Designing a minibinder for a MaoC-like protein

The surface in question is an exposed strand edge on a MaoC-like domain-containing protein from Alphaproteobacteria, flanked by charged side chains and the end of a helix. A 94-residue minibinder pairs its first strand with that edge and lays its first helix alongside.

Target: MYARYFEGFHVGDVFETRAVTLTEGQMVGFSMEYDPQPIHTDREASKRGIHGDMISSGLQTLGLANRLWIELGLMGENNLGGPGLDEVRWPRPVFAGDTLRTVVEVLEARASRSKPDRGIVTFGFTTYNQRDEVVMTYKCVDMLRRGP

Starting binder: MYEEARVERLARILMKGGRVSIVVPLGLPIETLKAIIKRAKSKLEDLSGISIYAEGDSVVIEIDPKPHNREEVKKIVRKAFEIARELEELKEER

A model of the two together, with the target as the first chain:
């Protein structure tokens, strides 16, 4: 495994992922399981809503952004997890057929004072649609193993 | 259109002194990635400001240009996108 250690992430580093297209089937499938609000599952009800069409669950967009980052394999087994996500925002809806791409920035990186085998990295995520408009942002704090 | 908007965005980051990596998740063993990188480099000219290397099962195209000119930075970003497409094509050929 050739994944990065904590020392491989520097404040100001930016990573761009590949893109993925969200289909209506994927959108409805996720929402029927995990977020069965009419705005995510019922096109007729959604036409009467503020967006005029059915939109993706924000939870699904979050999962997709995370998938786009994790599949890059940059952390691998060196990612020890973290305490949570912060400042999740969805400034723009996601519609069926939208193509999403995520940009990840290293916002903070510091060695753990109490655990010398790891460092703490804060990643900022911005997810864009096919028009390069922001559809989601969030922050994630991860603990990463330090190198030998 | 869509690519040009991405070019503009990445150029803005680079003009502020950021370092941008385009990560291509090919899902291949590292020795195969190295061979694909070598073939991609042989088809391309002028890689100034671009580093290409294998990491894990992905290829990283790292952009760290020296020029101050926004149009030169945009050209380097477009070259990086060309490299990403070439890597995908070479994966499909193997």
């Amino acid at each position: 495994m050739y994944a990065r250690y904590f020392e491989g992430f520097h404040v100001g580093d930016v990573f761009e992922t590949r893109a993925v297209t969200l289909t209506e089937g994927q959108m409805v499938g996720f929402s029927m399981e995990y977020d069965p609000q009419p705005i995510h599952t019922d096109r007729e009800a959604s036409k009467r809503g503020i967006h005029g069409d059915m939109i993706s669950s924000g939870l699904q967009t979050l999962g997709l952004a995370n998938r786009l980052w994790i599949e890059l394999g940059l952390m691998g087994e060196n990612n020890l997890g973290g305490p949570g996500l912060d400042e999740v925002r969805w400034p723009r809806p996601v519609f069926a057929g939208d193509t999403l791409r995520t940009v990840v920035e290293v916002l903070e990186a510091r060695a753990s004072r109490s655990k010398p085998d790891r460092g703490i990295v804060t990643f900022g995520f911005t997810t864009y649609n096919q028009r390069d408009e922001v559809v989601m942002t969030y922050k994630c704090v991860d603990m990463l193993r330090r190198g030998p | 259109m869509y690519e040009e908007a991405r070019v503009e965005r990445l150029a803005r980051i680079l003009m502020k002194g950021g370092r941008v990596s385009i990560v291509v998740p090919l899902g291949l063993p590292i020795e195969t990635l190295k061979a694909i990188i070598k073939r991609a480099k042989s088809k391309l000219e002028d890689l100034s400001g671009i580093s290409i290397y294998a990491e894990g099962d992905s290829v990283v195209i790292e952009i760290d240009p020296k020029p101050h000119n926004r149009e030169e930075v945009k050209k380097i970003v477009r070259k990086a996108f060309e490299i990403a497409r070439e890597l995908e094509e070479l994966k499909e050929e193997r």

Nothing here is measured in a lab: every structure and outcome is computed. Each mutant is compared with the template, the best design up to that point.

Mutant 1. Problem: Binder Arg6 forms a salt bridge with target Glu16, binder Ile13 and Val20 touch target Val14, and binder Arg19 bonds to target His10, Asp13 and Val14. In the model, does R6T+I13M+R19K+V20F tighten or loosen the complex? Solution: It loosens it greatly, leaving no reliable placement for the binder. Threonine gives up the charge that suits the target's glutamate, though any of the substitutions could be responsible.

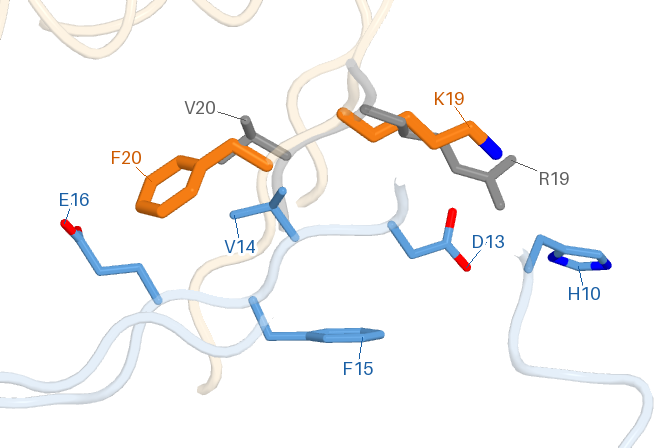
R19K+V20F overlaid on the template's pose near target His10, Asp13 and Val14, with old side chains gray, new ones orange and target residues blue throughout the close-ups. In every panel, a dashed line is a polar contact in that particular model; only those that persist from model to model count as bonds in the text.

Mutant 2. Problem: Binder Ile22, Pro25, Ile30 and Glu55 respectively graze target Glu16, rest against Arg18 and Leu72, touch Tyr2, and pair with Arg4. Would I22K+P25V+I30A+E55D be expected to raise or lower binding? Solution: Lower it sharply, with the docking now uncertain. The shorter alanine and aspartate may reach their partners less well.

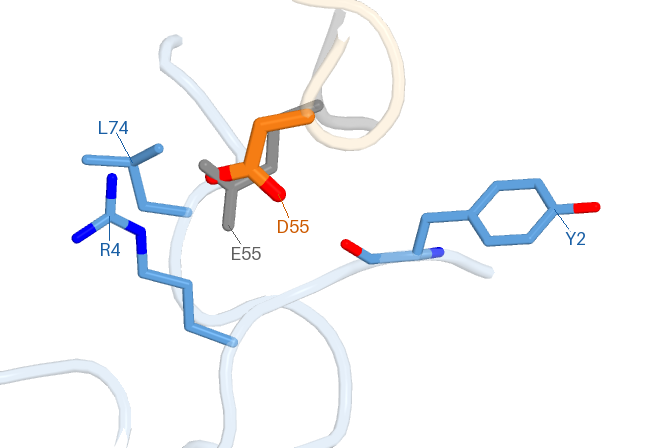
E55D overlaid on the template's pose, near target Tyr2, Arg4 and Leu74.

Mutant 3. Problem: Binder Leu10 leans on target Glu16, and binder Arg19 makes a salt bridge to target Asp13. Does L10S+R19Q leave predicted binding unchanged? Solution: No, it falls steeply, and no trustworthy complex emerges. Serine offers less surface than leucine and glutamine lacks arginine's charge, so either loss could matter.

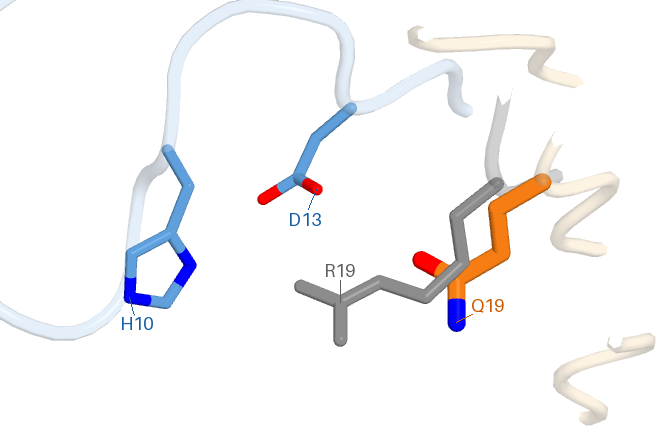
R19Q overlaid on the template's pose, near target His10 and Asp13.

Mutant 4. Problem: Binder Arg6 and Leu10 meet target Glu16, binder Val20 touches target Val14, and binder Ser58 hydrogen-bonds to the backbone of target Leu72. Does R6M+L10K+V20A+S58T tighten or loosen the modelled complex? Solution: It loosens it severely, and the binder's position becomes unclear. Methionine cannot form a salt bridge, and the added lysine apparently does not compensate.

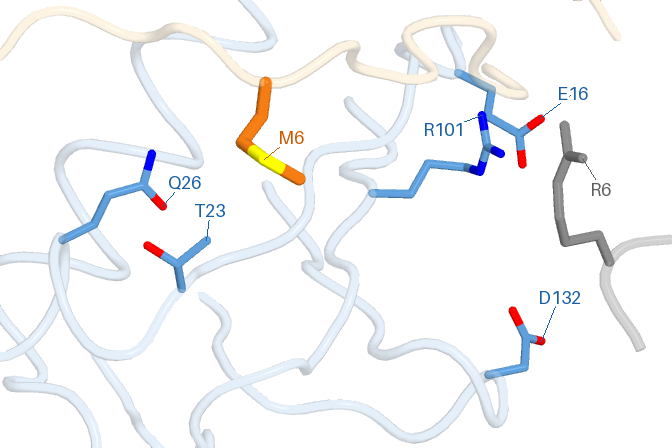
R6M overlaid on the template's pose, near target Glu16 and Arg101.

Mutant 5. Problem: Binder Tyr2 hydrogen-bonds to target Arg101, while binder Ala5, Leu10 and Pro25 touch target Asp132, Glu16 and Leu72 respectively. Should Y2H+A5I+L10I+P25N raise or lower predicted binding? Solution: Lower it, by a wide margin. Without a dependable structure the cause is open, but branched isoleucines may suit the binder's first helix less well.

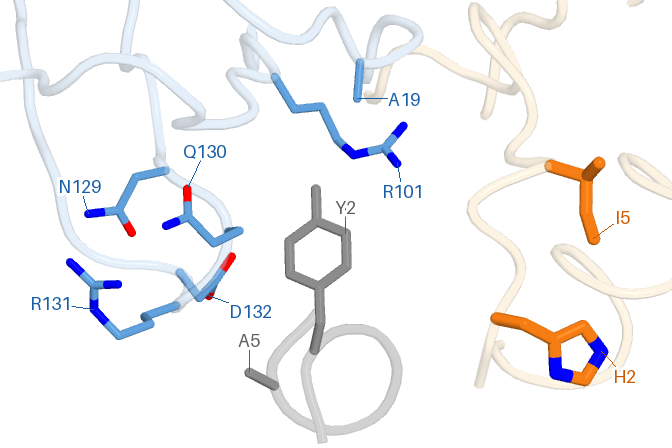
Y2H+A5I overlaid on the template's pose, near target Arg101, Gln130 and Asp132.

Mutant 6. Problem: Binder Arg9 bridges target Glu16 and Asp132, and binder Ala5 also touches that aspartate. Binder Ser58 bonds to target Leu72, while binder Asp57 has no lasting partner. Does A5K+R9F+D57V+S58M leave computed binding unchanged? Solution: No, it drops heavily, with no convincing docking. A plausible cost is placing an uncharged phenylalanine between acidic groups.

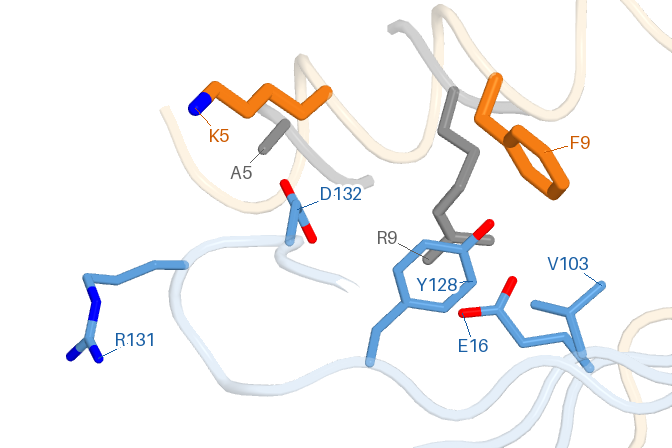
R9F+A5K near target Glu16, Tyr128 and Asp132.

Mutant 7. Problem: Binder Tyr2 contacts target Arg101 and Gln130, and binder Ala5 sits against target Asp132. In the model, does Y2E+A5E tighten or loosen the complex? Solution: It loosens it markedly, and the arrangement is unresolved. The target's aspartate may repel a glutamate at binder position 5.

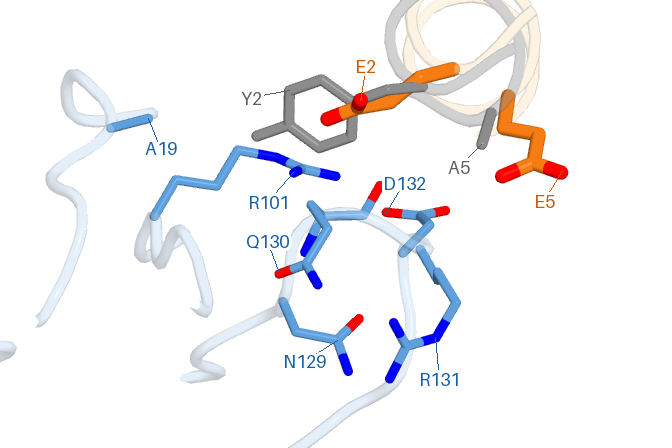
Y2E+A5E near target Arg101, Gln130 and Asp132.

Mutant 8. Problem: Binder Arg9 lies against target Tyr128 while pairing with Glu16 and Asp132, and binder Val20 touches target Val14. Would R9K+V20L be expected to raise or lower binding? Solution: Lower it considerably, with no credible complex despite the conservative substitutions. Lysine may span the acids less well than arginine's broad tip, or leucine may fit the strand poorly.

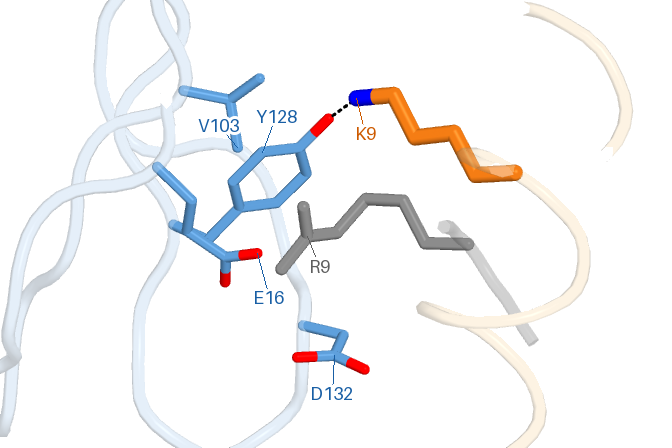
R9K near target Glu16, Tyr128 and Asp132.

Mutant 9. Problem: Binder Val23 pairs its backbone with target Glu16 and touches Leu72. Binder Tyr2 and Ala5 meet target Arg101 and Asp132, and binder Asp57 is unengaged. Does Y2G+A5K+V23P+D57R leave predicted binding unchanged? Solution: No, it plunges, and the model cannot place the binder reliably. Proline lacks a backbone amide hydrogen, so it may disrupt the strand pairing.

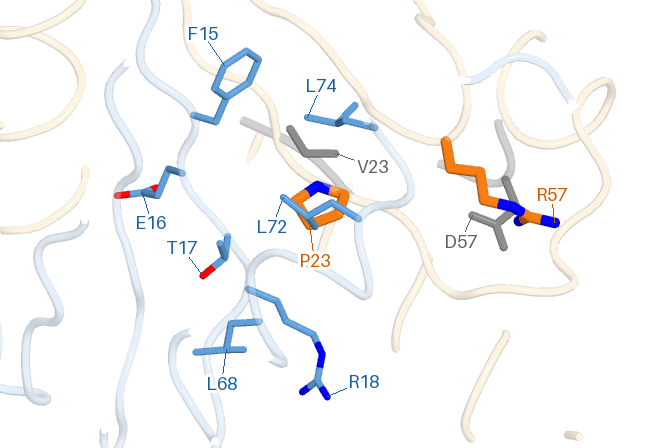
V23P+D57R overlaid on the template's pose, near target Phe15, Glu16 and Leu72.

Mutant 10. Problem: Binder Tyr2, Arg6, Ile13 and Glu55 engage target Arg101, Glu16, Val14 and Arg4 respectively. Does Y2F+R6L+I13F+E55K tighten or loosen the modelled complex? Solution: It loosens it drastically, leaving the geometry in doubt. Lost salt bridges are a likely reason, and the new lysine would face a target arginine.

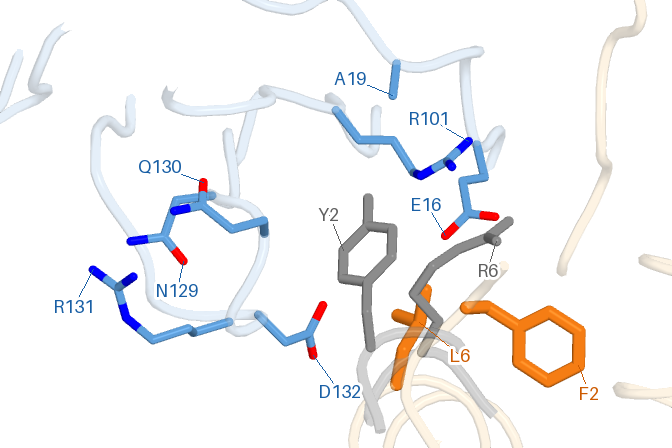
Y2F+R6L overlaid on the template's pose, near target Glu16, Arg101 and Gln130.

Mutant 11. Problem: Binder Tyr2 and Ala5 touch target Gln130 and Asp132, while binder Arg6 and Glu55 pair with target Glu16 and Arg4. Should Y2M+A5M+R6E+E55I raise or lower predicted binding? Solution: Lower it substantially, with no settled docking. Reversing the charge at binder position 6 might suit nearby target Arg101, but it probably repels Glu16.

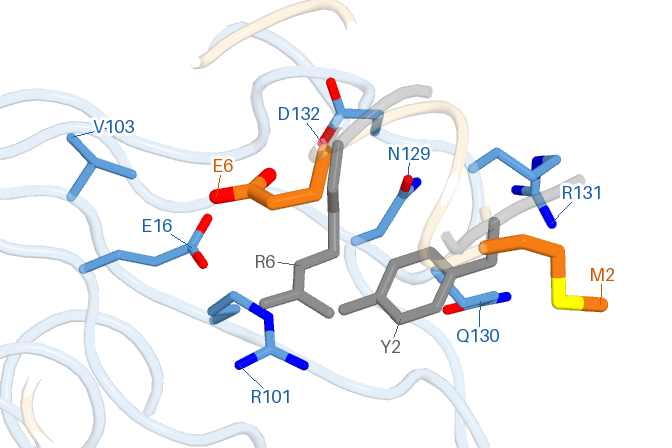
R6E+Y2M overlaid on the template's pose, near target Glu16, Arg101 and Gln130.

Mutant 12. Problem: Binder Ser21 touches target Phe15 and pairs its backbone with Val14 and Glu16, while binder Gly56 only brushes target Tyr2. Does S21M+G56A leave computed binding unchanged? Solution: No, it goes up, and this mutant becomes the template. Binder Met21 keeps the backbone bonds and lies across target Asp13 and Phe15, and binder Ala56 meets target Gly73. Binder Glu55 gains target Leu74, although binder Val20 loses target Val14 and binder Arg19 nears the like-charged target Arg4. Added nonpolar contact probably explains the gain, but the substitutions are not tested separately.

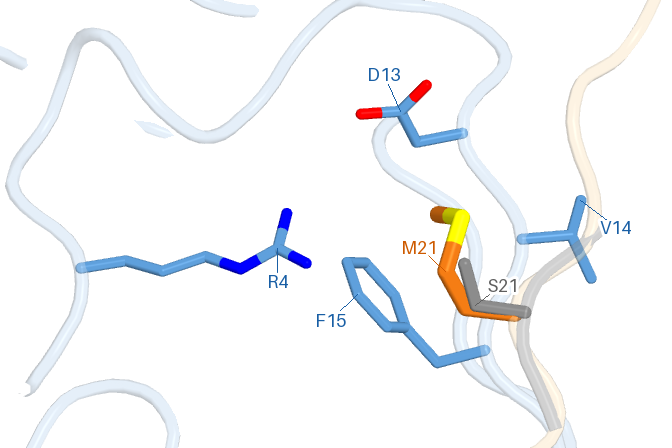
S21M near target Arg4, Asp13, Val14 and Phe15.

Mutant 13. Problem: Binder Met21 covers target Asp13 and Phe15, and binder Glu55 meets target Arg4 and Leu74. Binder Asp57 skims target Glu71 and Leu72, and binder Ser58 bonds to that leucine's backbone. In the model, does M21L+E55D+D57E+S58T tighten or loosen the complex? Solution: It loosens it greatly. In the binder, Leu21 keeps methionine's contacts and Asp55 retains the salt bridge, but the aspartate no longer nestles against target Arg4 and Leu74. Binder Thr58 loses the hydrogen bond, Glu57 finds no partner, and Ala56 leaves target Gly73. The damage therefore seems to lie around binder positions 55 to 58.

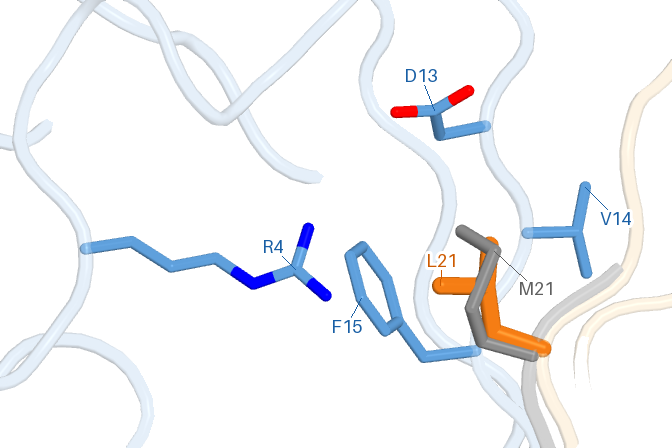
M21L near target Arg4, Asp13, Val14 and Phe15.

Mutant 14. Problem: Binder Tyr2 now rests against target Gln130 and Arg131, and binder Lys91 makes no lasting target contact. Would Y2G+K91R be expected to raise or lower binding? Solution: Lower it sharply, with the binder's placement uncertain. Glycine gives up the ring's contacts, but that need not be the cause.

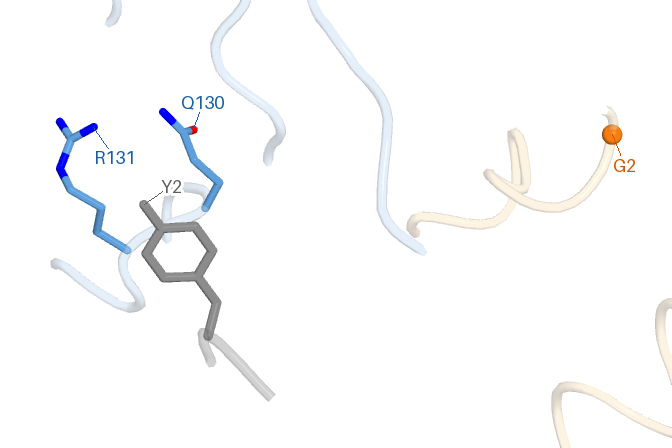
Y2G overlaid on the template's pose, near target Gln130 and Arg131.

Mutant 15. Problem: Binder Tyr2 touches target Gln130 and Arg131, binder Gly18 grazes target Gly12, binder Asp57 skims target Glu71 and Leu72, and binder Gly49 has no partner. Does Y2G+G18K+G49N+D57L leave predicted binding unchanged? Solution: No, it rises, and these substitutions are carried forward. Binder Lys18 stretches along target Gly12 and Val14 to form a salt bridge with Glu105. Binder Arg6 and Leu10 settle against target Glu16, and binder Val23 against target Phe15. The binder's Gly2 makes only glancing contact, and Asn49 and Leu57 make no steady contact. The lysine is the likeliest contributor, though it is never tested alone. Y2G also appears in mutants 9 and 14, so its effect may depend on the accompanying substitutions.

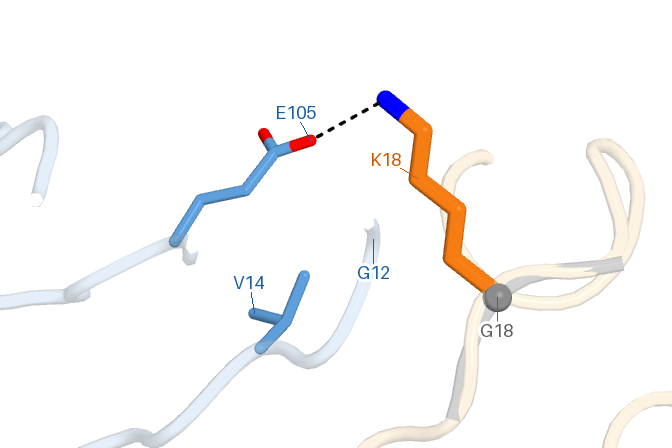
G18K near target Gly12, Val14 and Glu105.

The best design overall is mutant 15, which carries Y2G+G18K+S21M+G49N+G56A+D57L. It is predicted to bind far better than the start, with a confidently modelled interface.

Final binder: MGEEARVERLARILMKGKRVMIVVPLGLPIETLKAIIKRAKSKLEDLSNISIYAEALSVVIEIDPKPHNREEVKKIVRKAFEIARELEELKEER

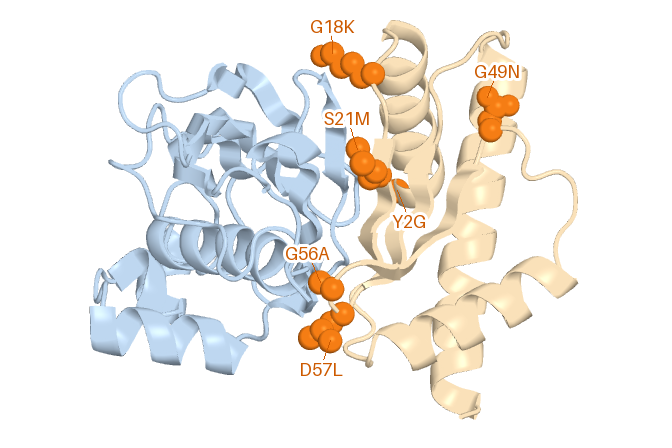
The final complex, with the target pale blue, the binder pale orange and side chains that differ from the start as orange spheres.

What does this target want? The predictions favor a binder whose positions 19, 21 and 23 pair their backbones with target Val14 and Glu16, with nonpolar Met21 and Val23 covering target Phe15. They favor positive side chains opposite the target's acids: Arg6 and Arg9 at Glu16, Arg9 also at Asp132, Arg19 at Asp13, and Lys18 at Glu105. Binder Leu10, Ile13 and Pro25 add nonpolar contact. Around binder positions 55 to 58, the favored set is a glutamate for target Arg4 and Leu74, an alanine against Gly73, and a serine for the backbone of Leu72.

The same predictions argue against replacing those arginines, putting proline in the pairing strand, placing an acid beside target Asp132, or changing binder Glu55 and Ser58 even conservatively. Every mutant combines substitutions, so these preferences are inferences from groups of changes.